# Sequence variants of an antibody Fv against a DUF2795 domain-containing protein

The target was a DUF2795 domain-containing protein from Actinomycetaceae.

Target sequence: MREIYEQLAKGLFPIADQVRDDGESGLEELEYLYKYDPAAAISSASDTLINHDVKLPDHLYELFKQVGQPGDYLDEDFADLEEIYLRQ

Starting heavy chain (HC) and light chain (LC), each numbered sequentially: VH: QVQLVQSGAEVKKPGASVKVSCKASGYTFLKHDLHWVRQAPGQGLEWMGRIAPVSGKTKYAPRLQDRVTMTRDTSTSTVYMELSSLRSEDTAVYYCARLTNRRRSKGDYWGQGTTVTVSS VL: DVVMTQSPLSLPVTLGQPASISCKSSQSLLGKNGRNRLNWFQQRPGQSPRRLIYEASRRASGVPDRFSGSGSGTDFTLKISRVEAEDVGVYYCMQSIQLPYTFGQGTRLEIK

Computed backbone of the complex, before any changes:
């Protein structure tokens, strides 16, 4: 679980920082939140990707799938990211 | 569950300032932006701005930018909106809201509103 | 700023009949991802606003299916297939394509 979150953050946070607008959390803010709540930080970065309709790279999709199953904290985040990913 | 509880009604004179609080509970405070929207009596809704609690970064409506300040206190999960140099047209109900544009919404949540009356 | 224009501003409706509200924007709300940044809110008497529709046509969680949204670009419509007494209130469209977010003037729905 911790290793998966670390790999997700390592891949997601730079993507979110690159595509975000000024009102969305940047890399520094995401890394700060991660120290207190890794899942919440991943969810915040996911919101940015979803808002900008950004498709996950394949390896991040497979990692996120492991922690975004129904009933998981990240389940709604993954459902939205998966819809984008499968769209083509 | 998610709640946004705002401070009570205020009566102010022109030229004064008002500071409205919005206390969040039931979710991870640092994860979600909070927005402020106001509604003058008998009129529509006006977006005032938003704050990202994790960083304190703000975006304001240009019309209000020189008079509005939004801050947060992470230790109490509270956001504040301060409007200075009050005028009679600032009389309104002020709402804080957690708004999302996600296609699969976790839901929008609104505070109960805070009435601010500006009268001489 | 993006100007949002609603019509009608007052909408008396017979209980059980359909209702339709128009919203027009001064510029396209179609985002680069092909999704319209158009939202509909309901405000019941004495209550805070509630989002009904996002992305022009998608219902928010818990919104009855008698509410539907349509349109693209600059012209949008909210429809209620059969008006119920609880639908009384003011309906606002809001664009979220750019800051500041802006609302239409509102449409007051009343049972006649």
């Amino acid at each position: 679980m911790r290793e998966i979150y670390e790999q997700l953050a390592k891949g997601l946070f730079p993507i979110a920082d690159q595509v975000r607008d000024d009102g969305e959390s940047g890399l520094e803010e995401l890394e700060y939140l991660y120290k207190y709540d890794p899942a919440a930080a991943i969810s915040s970065a996911s919101d940015t990707l979803i808002n900008h309709d950004v498709k996950l790279p394949d390896h991040l999709y497979e990692l996120f799938k492991q922690v975004g199953q129904p009933g998981d904290y990240l389940d709604e985040d993954f459902a939205d990211l998966e819809e984008i990913y499968l769209r083509q | 569950q998610v709640q946004l509880v705002q401070s009570g009604a205020e009566v102010k004179k022109p030229g004064a300032s008002v500071k409205v609080s919005c206390k969040a509970s039931g979710y991870t405070f640092l994860k979600h932006d909070l927005h402020w929207v106001r509604q003058a009596p008998g009129q529509g809704l006006e977006w005032m701005g938003r704050i990202a609690p994790v960083s304190g970064k703000t975006k304001y409506a240009p019309r209000l930018q020189d008079r509005v300040t939004m801050t947060r206190d992470t230790s109490t999960s509270t956001v504040y909106m301060e409007l200075s140099s009050l005028r009679s047209e600032d009389t309104a109900v002020y709402y804080c809201a957690r708004l999302t544009n996600r296609r699969r919404s976790k839901g929008d949540y609104w505070g109960q509103g805070t009435t601010v009356t500006v009268s001489s | 700023d993006v100007v949002m224009t609603q019509s009608p501003l007052s909408l008396p409706v017979t209980l059980g009949q359909p209702a339709s509200i128009s919203c027009k924007s001064s510029q396209s709300l179609l985002g680069k991802n092909g999704r319209n940044r158009l939202n509909w809110f309901q405000q019941r008497p004495g209550q805070s606003p509630r989002r009904l529709i996002y992305e022009a046509s998608r219902r928010a969680s818990g919104v009855p299916d008698r509410f539907s949204g349509s349109g693209s670009g600059t012209d949008f419509t909210l429809k209620i297939s059969r008006v119920e007494a609880e639908d009384v209130g003011v309906y606002y469209c809001m664009q979220s394509i750019q800051l500041p977010y802006t609302f239409g003037q509102g449409t007051r729905l009343e049972i006649k």

All structures were predicted, and the effect of each mutation was inferred by computation rather than measured.

(1) The predicted affinity of the LC Arg37→Tyr variant, set against the starting design, came out ahead. Both side chains at this CDR-L1 position only grazed target Asn51. The pose shifted, however, so that HC Thr28 packed against and hydrogen-bonded to target Asp37, and HC Leu30 met target Tyr32. The gain may therefore have been indirect. This variant became the reference, the design on which further mutations were made.

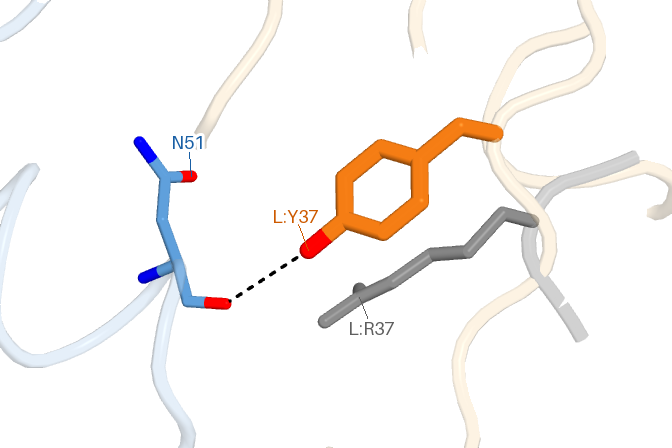
LC Arg37→Tyr is shown near target Asn51, with the old side chain gray, the new one orange and the target blue. Each close-up shows one of several predicted models, with close polar atoms joined by dashes; the text follows the consensus of the predictions, so the two can differ.

(2) All told, the LC Gly31→Asp variant was predicted to bind more strongly than the reference. Neither residue made a stable target contact from this CDR-L1 site. Elsewhere, HC Arg103 gained packing against target Asn51 and HC Arg102 lost packing against target Asp47, an exchange that did not clearly explain the improvement. The mutation was carried forward.

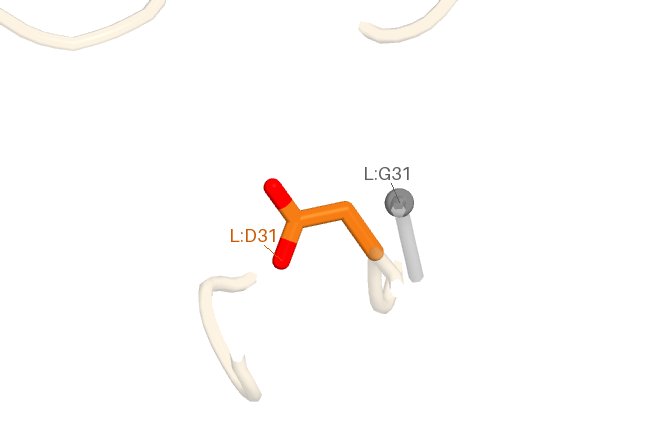
LC Gly31→Asp is shown, with no target residue close enough to draw.

(3) The HC Lys31→Gly variant's affinity was estimated to be far lower than that of the reference. In CDR-H1, the lysine had lain against target Ala40 and Ser43 and formed a salt bridge with Asp47, whereas glycine only brushed target Leu33. HC Thr28 also lost its packing with target Tyr36, and HC Lys106 its packing and salt bridge with target Glu76. A long, positively charged side chain appeared to suit this acidic helix, and lysine was retained.

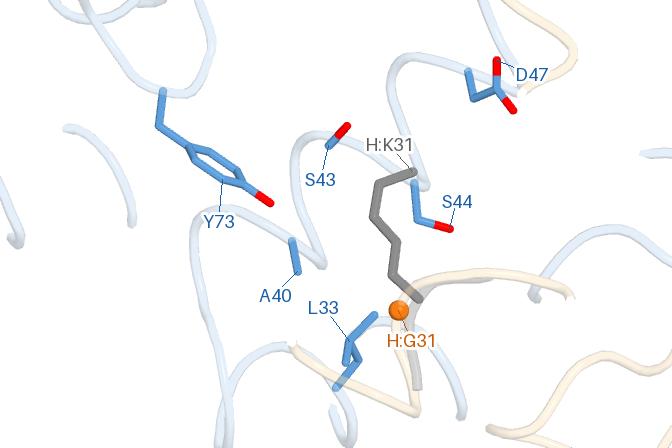
HC Lys31→Gly is shown with target Leu33, Ala40, Ser43 and Asp47.

(4) Of the two, the reference and the HC Arg103→Gly variant, neither was the better predicted binder. The CDR-H3 arginine had packed against target Ile50 and Asn51, hydrogen-bonded to the Asn51 backbone and paired with Asp53. Glycine kept none of these contacts, and the salt bridge from HC Lys106 to target Glu76 also disappeared. New packing between HC Arg102 and target Ile50 may have partly compensated. The reference was unchanged.

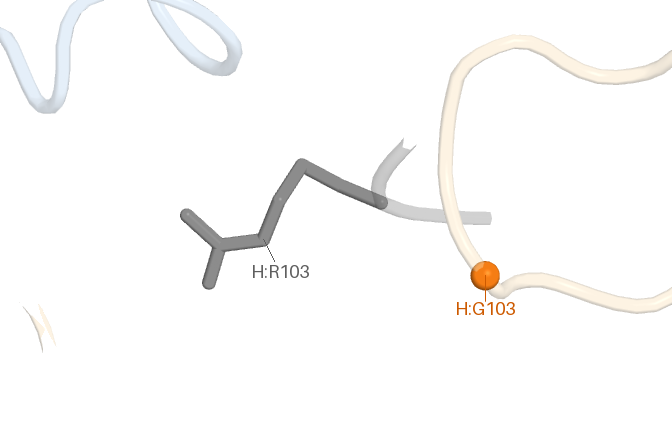
HC Arg103→Gly is shown with the old binder laid onto the new pose and no target residue within drawing range.

(5) The predicted outcome of HC Lys31→Leu, HC Val54→Leu and LC Tyr37→Phe for target engagement was a large loss. In the reference, HC Lys31 paired with target Asp47, HC Val54 in CDR-H2 rested against target Glu29, and LC Tyr37 had no persistent contact. The variant could not be placed reliably on the target and was dropped. Removal of the lysine's charge was a plausible cause, but its effect was not isolated.

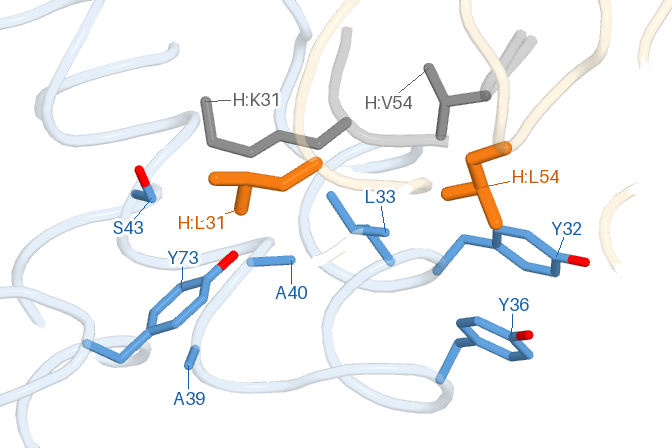
HC Lys31→Leu and HC Val54→Leu are shown with target Tyr32, Leu33, Tyr36, Ala40 and Ser43.

(6) The modelled affinity of the LC Arg35→Tyr variant came out about even with the reference. The CDR-L1 arginine had formed a salt bridge with target Asp53 while lying near the like charge of target Arg87. Tyrosine instead hydrogen-bonded to and packed against that aspartate. Giving up both an attraction and a repulsion may have balanced out, and arginine was kept.

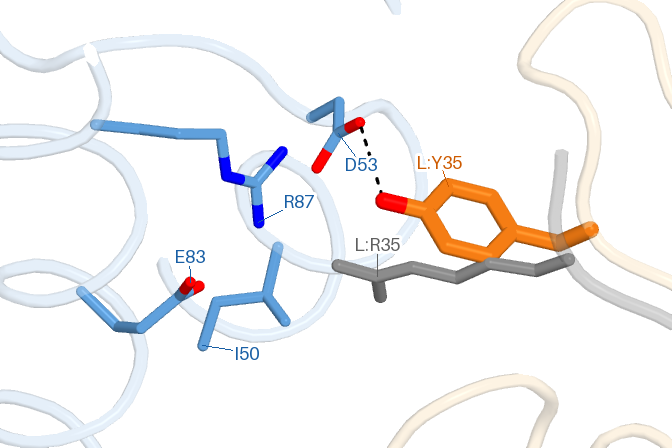
LC Arg35→Tyr is shown with target Ile50, Asp53, Glu83 and Arg87.

(7) Overall, the variant with HC Val54→Thr and HC Asn101→Asp was predicted to bind far more weakly than the reference. The valine had contacted target Glu29, and the CDR-H3 asparagine had lightly touched target Asp47 and Asn51. No dependable pose emerged. An added negative charge near target Asp47 could have been repulsive, although the threonine might also have contributed. Neither mutation was kept.

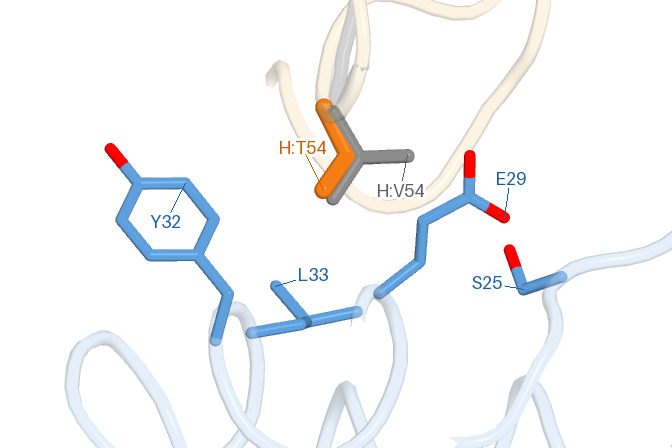
HC Val54→Thr is shown with target Ser25, Glu29, Tyr32 and Leu33, with the variant laid onto the earlier design's pose.

(8) With HC Thr28→Ile and HC Ala52→Lys, affinity was estimated to be higher than that of the reference. In CDR-H1, isoleucine preserved packing against target Tyr36 and Ala40 but gave up threonine's contacts with Asp37. In CDR-H2, lysine reached a target loop that alanine had not engaged, hydrogen-bonding to Ser25 and the Gly23 backbone. These bonds may have outweighed a lost salt bridge between HC Lys57 and target Glu29, though neither mutation was tested alone. Both entered the reference.

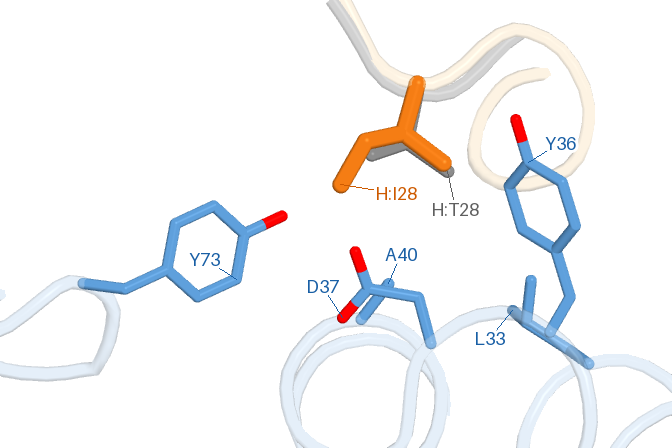
HC Thr28→Ile is shown with target Leu33, Tyr36, Asp37, Ala40 and Tyr73.

(9) Between the reference and the variant with HC Lys31→Ile and LC Arg58→Asn, the better predicted binder was by far the reference. The lysine had contacted target Leu33, Ala40 and Ser43 and paired with Asp47, while LC Arg58 in CDR-L2 had no stable contact. The variant's pose was uncertain, and it was discarded. The result again suggested a need for lysine at HC position 31, without excluding an LC effect.

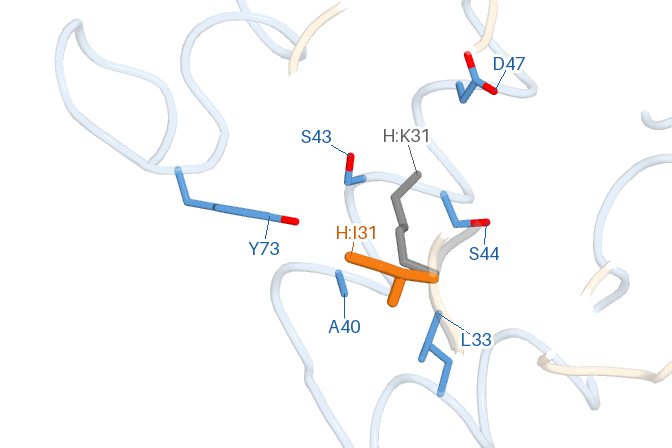
HC Lys31→Ile is shown with target Leu33, Ala40, Ser43 and Asp47.

(10) The computed outcome of HC Thr100→Gly for target engagement was a large loss. This CDR-H3 threonine had made no lasting target contact, and the variant had no reliable pose, so contacts did not explain the result. The reference stood.

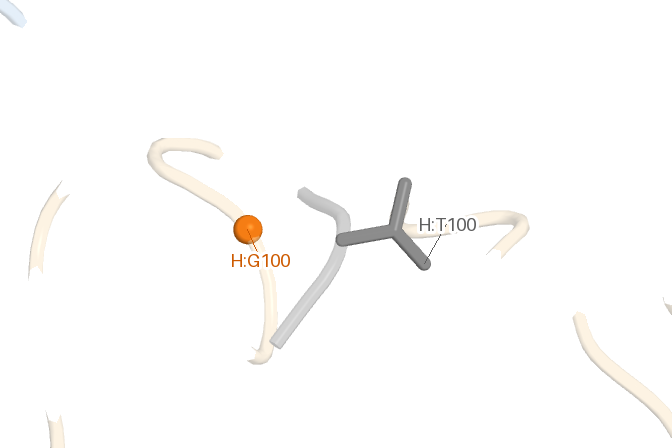
HC Thr100→Gly is shown on the earlier design's pose, with no target residue close enough to draw.

(11) The predicted affinity of the HC Lys57→Thr variant, set against the reference, came out behind. Both residues only skimmed target Glu29 from CDR-H2, but LC Arg35 lost a hydrogen bond to the backbone of target Asn51. Reduced positive charge near an acidic surface may also have mattered. Lysine was retained.

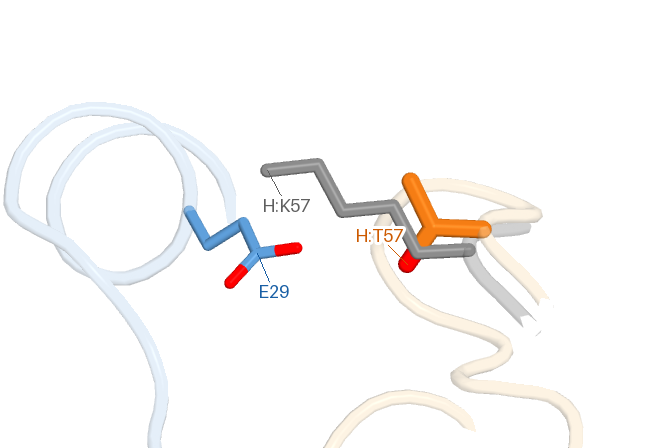
HC Lys57→Thr is shown beside target Glu29.

(12) All told, the variant with HC Lys52→Ile and LC Arg58→Asn was expected to bind far more weakly than the reference. Isoleucine could not reproduce the lysine's hydrogen bonds to target Gly23 and Ser25, and LC position 58 still made no stable contact. HC Leu30 lost its packing with target Tyr32, although HC Lys57 regained its salt bridge with target Glu29. The missing hydrogen bonds offered the most direct explanation, but the LC mutation may have shared in the loss. Neither was adopted.

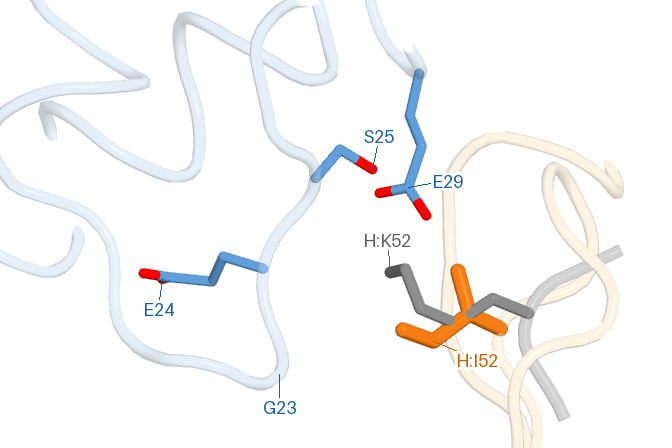
HC Lys52→Ile is shown with target Gly23, Glu24, Ser25 and Glu29.

(13) The affinity of the variant combining HC Thr100→Gly, LC Leu30→Val and LC Arg58→Asn was estimated to be far below that of the reference. None of the original residues had consistently touched the target, and the variant could not be positioned with confidence, leaving the loss unexplained. The reference was kept.

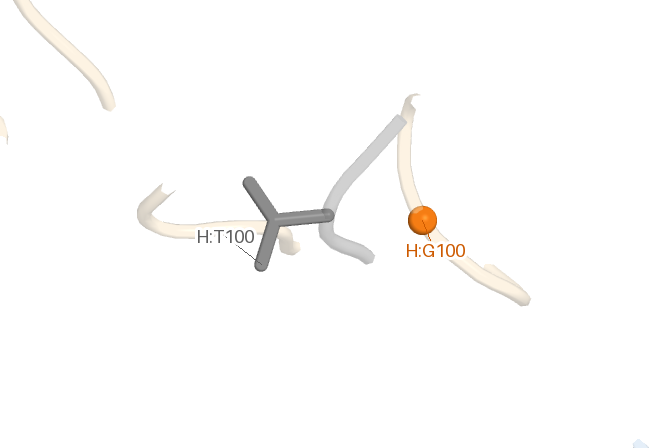
HC Thr100→Gly is shown with this variant overlaid on the earlier design's pose and no target residue within drawing range.

(14) Of the reference and the variant with HC Val54→Ile and HC Arg103→Ser, the better modelled binder was the reference, by a wide margin. Isoleucine added packing with target Tyr32 and Leu33 to that with Glu29, while serine gave up the arginine's interactions and merely grazed target Asn51. HC Leu30 lost its packing with target Tyr32, and HC Lys52 its hydrogen bond to target Ser25. Because glycine had been tolerated at HC position 103 in an earlier background, the bulkier isoleucine may have disturbed its neighbours. The variant was set aside.

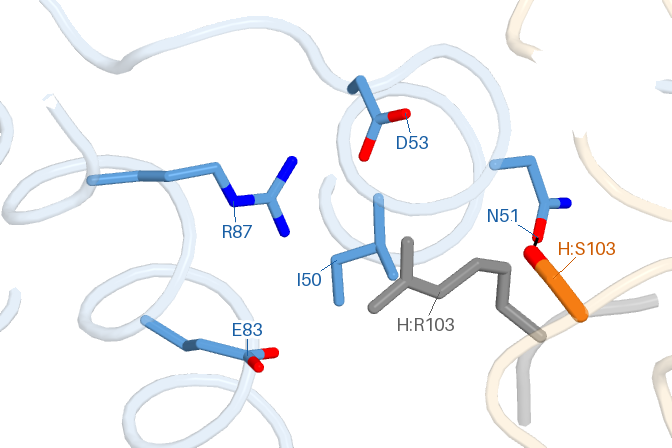
HC Arg103→Ser is shown with target Ile50, Asn51, Asp53, Glu83 and Arg87.

(15) The predicted outcome of HC Thr100→Gly, HC Gly107→Ile and LC Leu99→Phe for target engagement was an improvement. These CDR-H3 and CDR-L3 positions made no stable target contact before or after, so direct contacts did not account for it. Since HC Thr100→Gly alone had been strongly unfavorable, one or both larger side chains may have compensated by supporting the loop. All three mutations were kept.

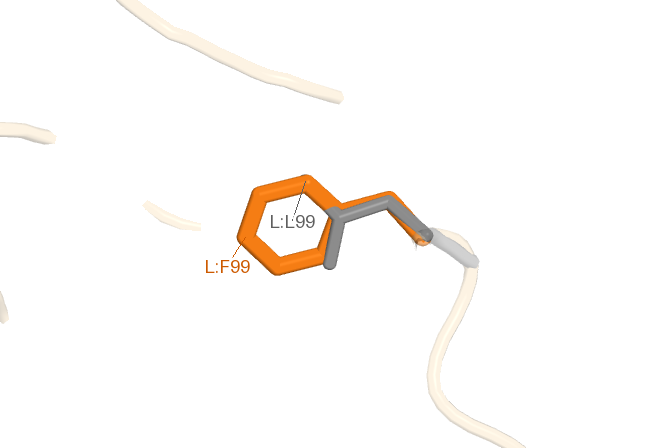
LC Leu99→Phe is shown, with no target residue close enough to draw.

Variant 15 was the best design overall, with far stronger predicted binding than the start. It carried HC Thr28→Ile, Ala52→Lys, Thr100→Gly and Gly107→Ile, together with LC Gly31→Asp, Arg37→Tyr and Leu99→Phe.

Final sequences: VH: QVQLVQSGAEVKKPGASVKVSCKASGYIFLKHDLHWVRQAPGQGLEWMGRIKPVSGKTKYAPRLQDRVTMTRDTSTSTVYMELSSLRSEDTAVYYCARLGNRRRSKIDYWGQGTTVTVSS VL: DVVMTQSPLSLPVTLGQPASISCKSSQSLLDKNGRNYLNWFQQRPGQSPRRLIYEASRRASGVPDRFSGSGSGTDFTLKISRVEAEDVGVYYCMQSIQFPYTFGQGTRLEIK

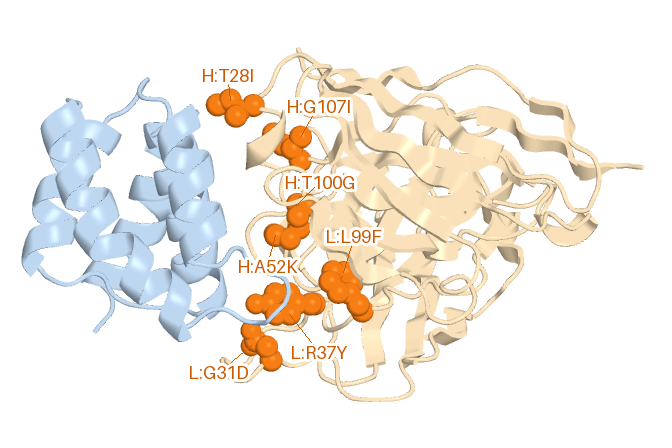
The final complex is shown with the target pale blue, the binder pale orange and side chains that differ from the start as orange spheres.

The predictions favored long, positively charged side chains facing this acidic target. Support was clearest for HC Lys31, paired with target Asp47, followed by HC Lys52, which donated hydrogen bonds to target Gly23 and Ser25. Lysine was also preferred to threonine at HC position 57. In the final model, further salt bridges joined HC Arg104 to target Asp47, Asp77 and Asp80, HC Arg102 to target Asp21, and HC Lys59 to target Asp22, although these positions were never varied. Nonpolar HC Ile28 and Leu30 covered the target patch around Tyr32, Leu33, Tyr36 and Ala40, with compact HC Val54 against target Glu29.

HC Arg103 and LC Arg35, both near the opposing charges of target Asp53 and Arg87, each tolerated an uncharged replacement tested alone. The predictions disfavored variants that removed the lysines at HC positions 31 and 52. Variants that replaced HC Val54 or LC Arg58, or put an acid at HC position 101, also fared poorly, though always alongside other mutations. Glycine at HC position 100 was favored only together with larger hydrophobic residues in CDR-H3 and CDR-L3.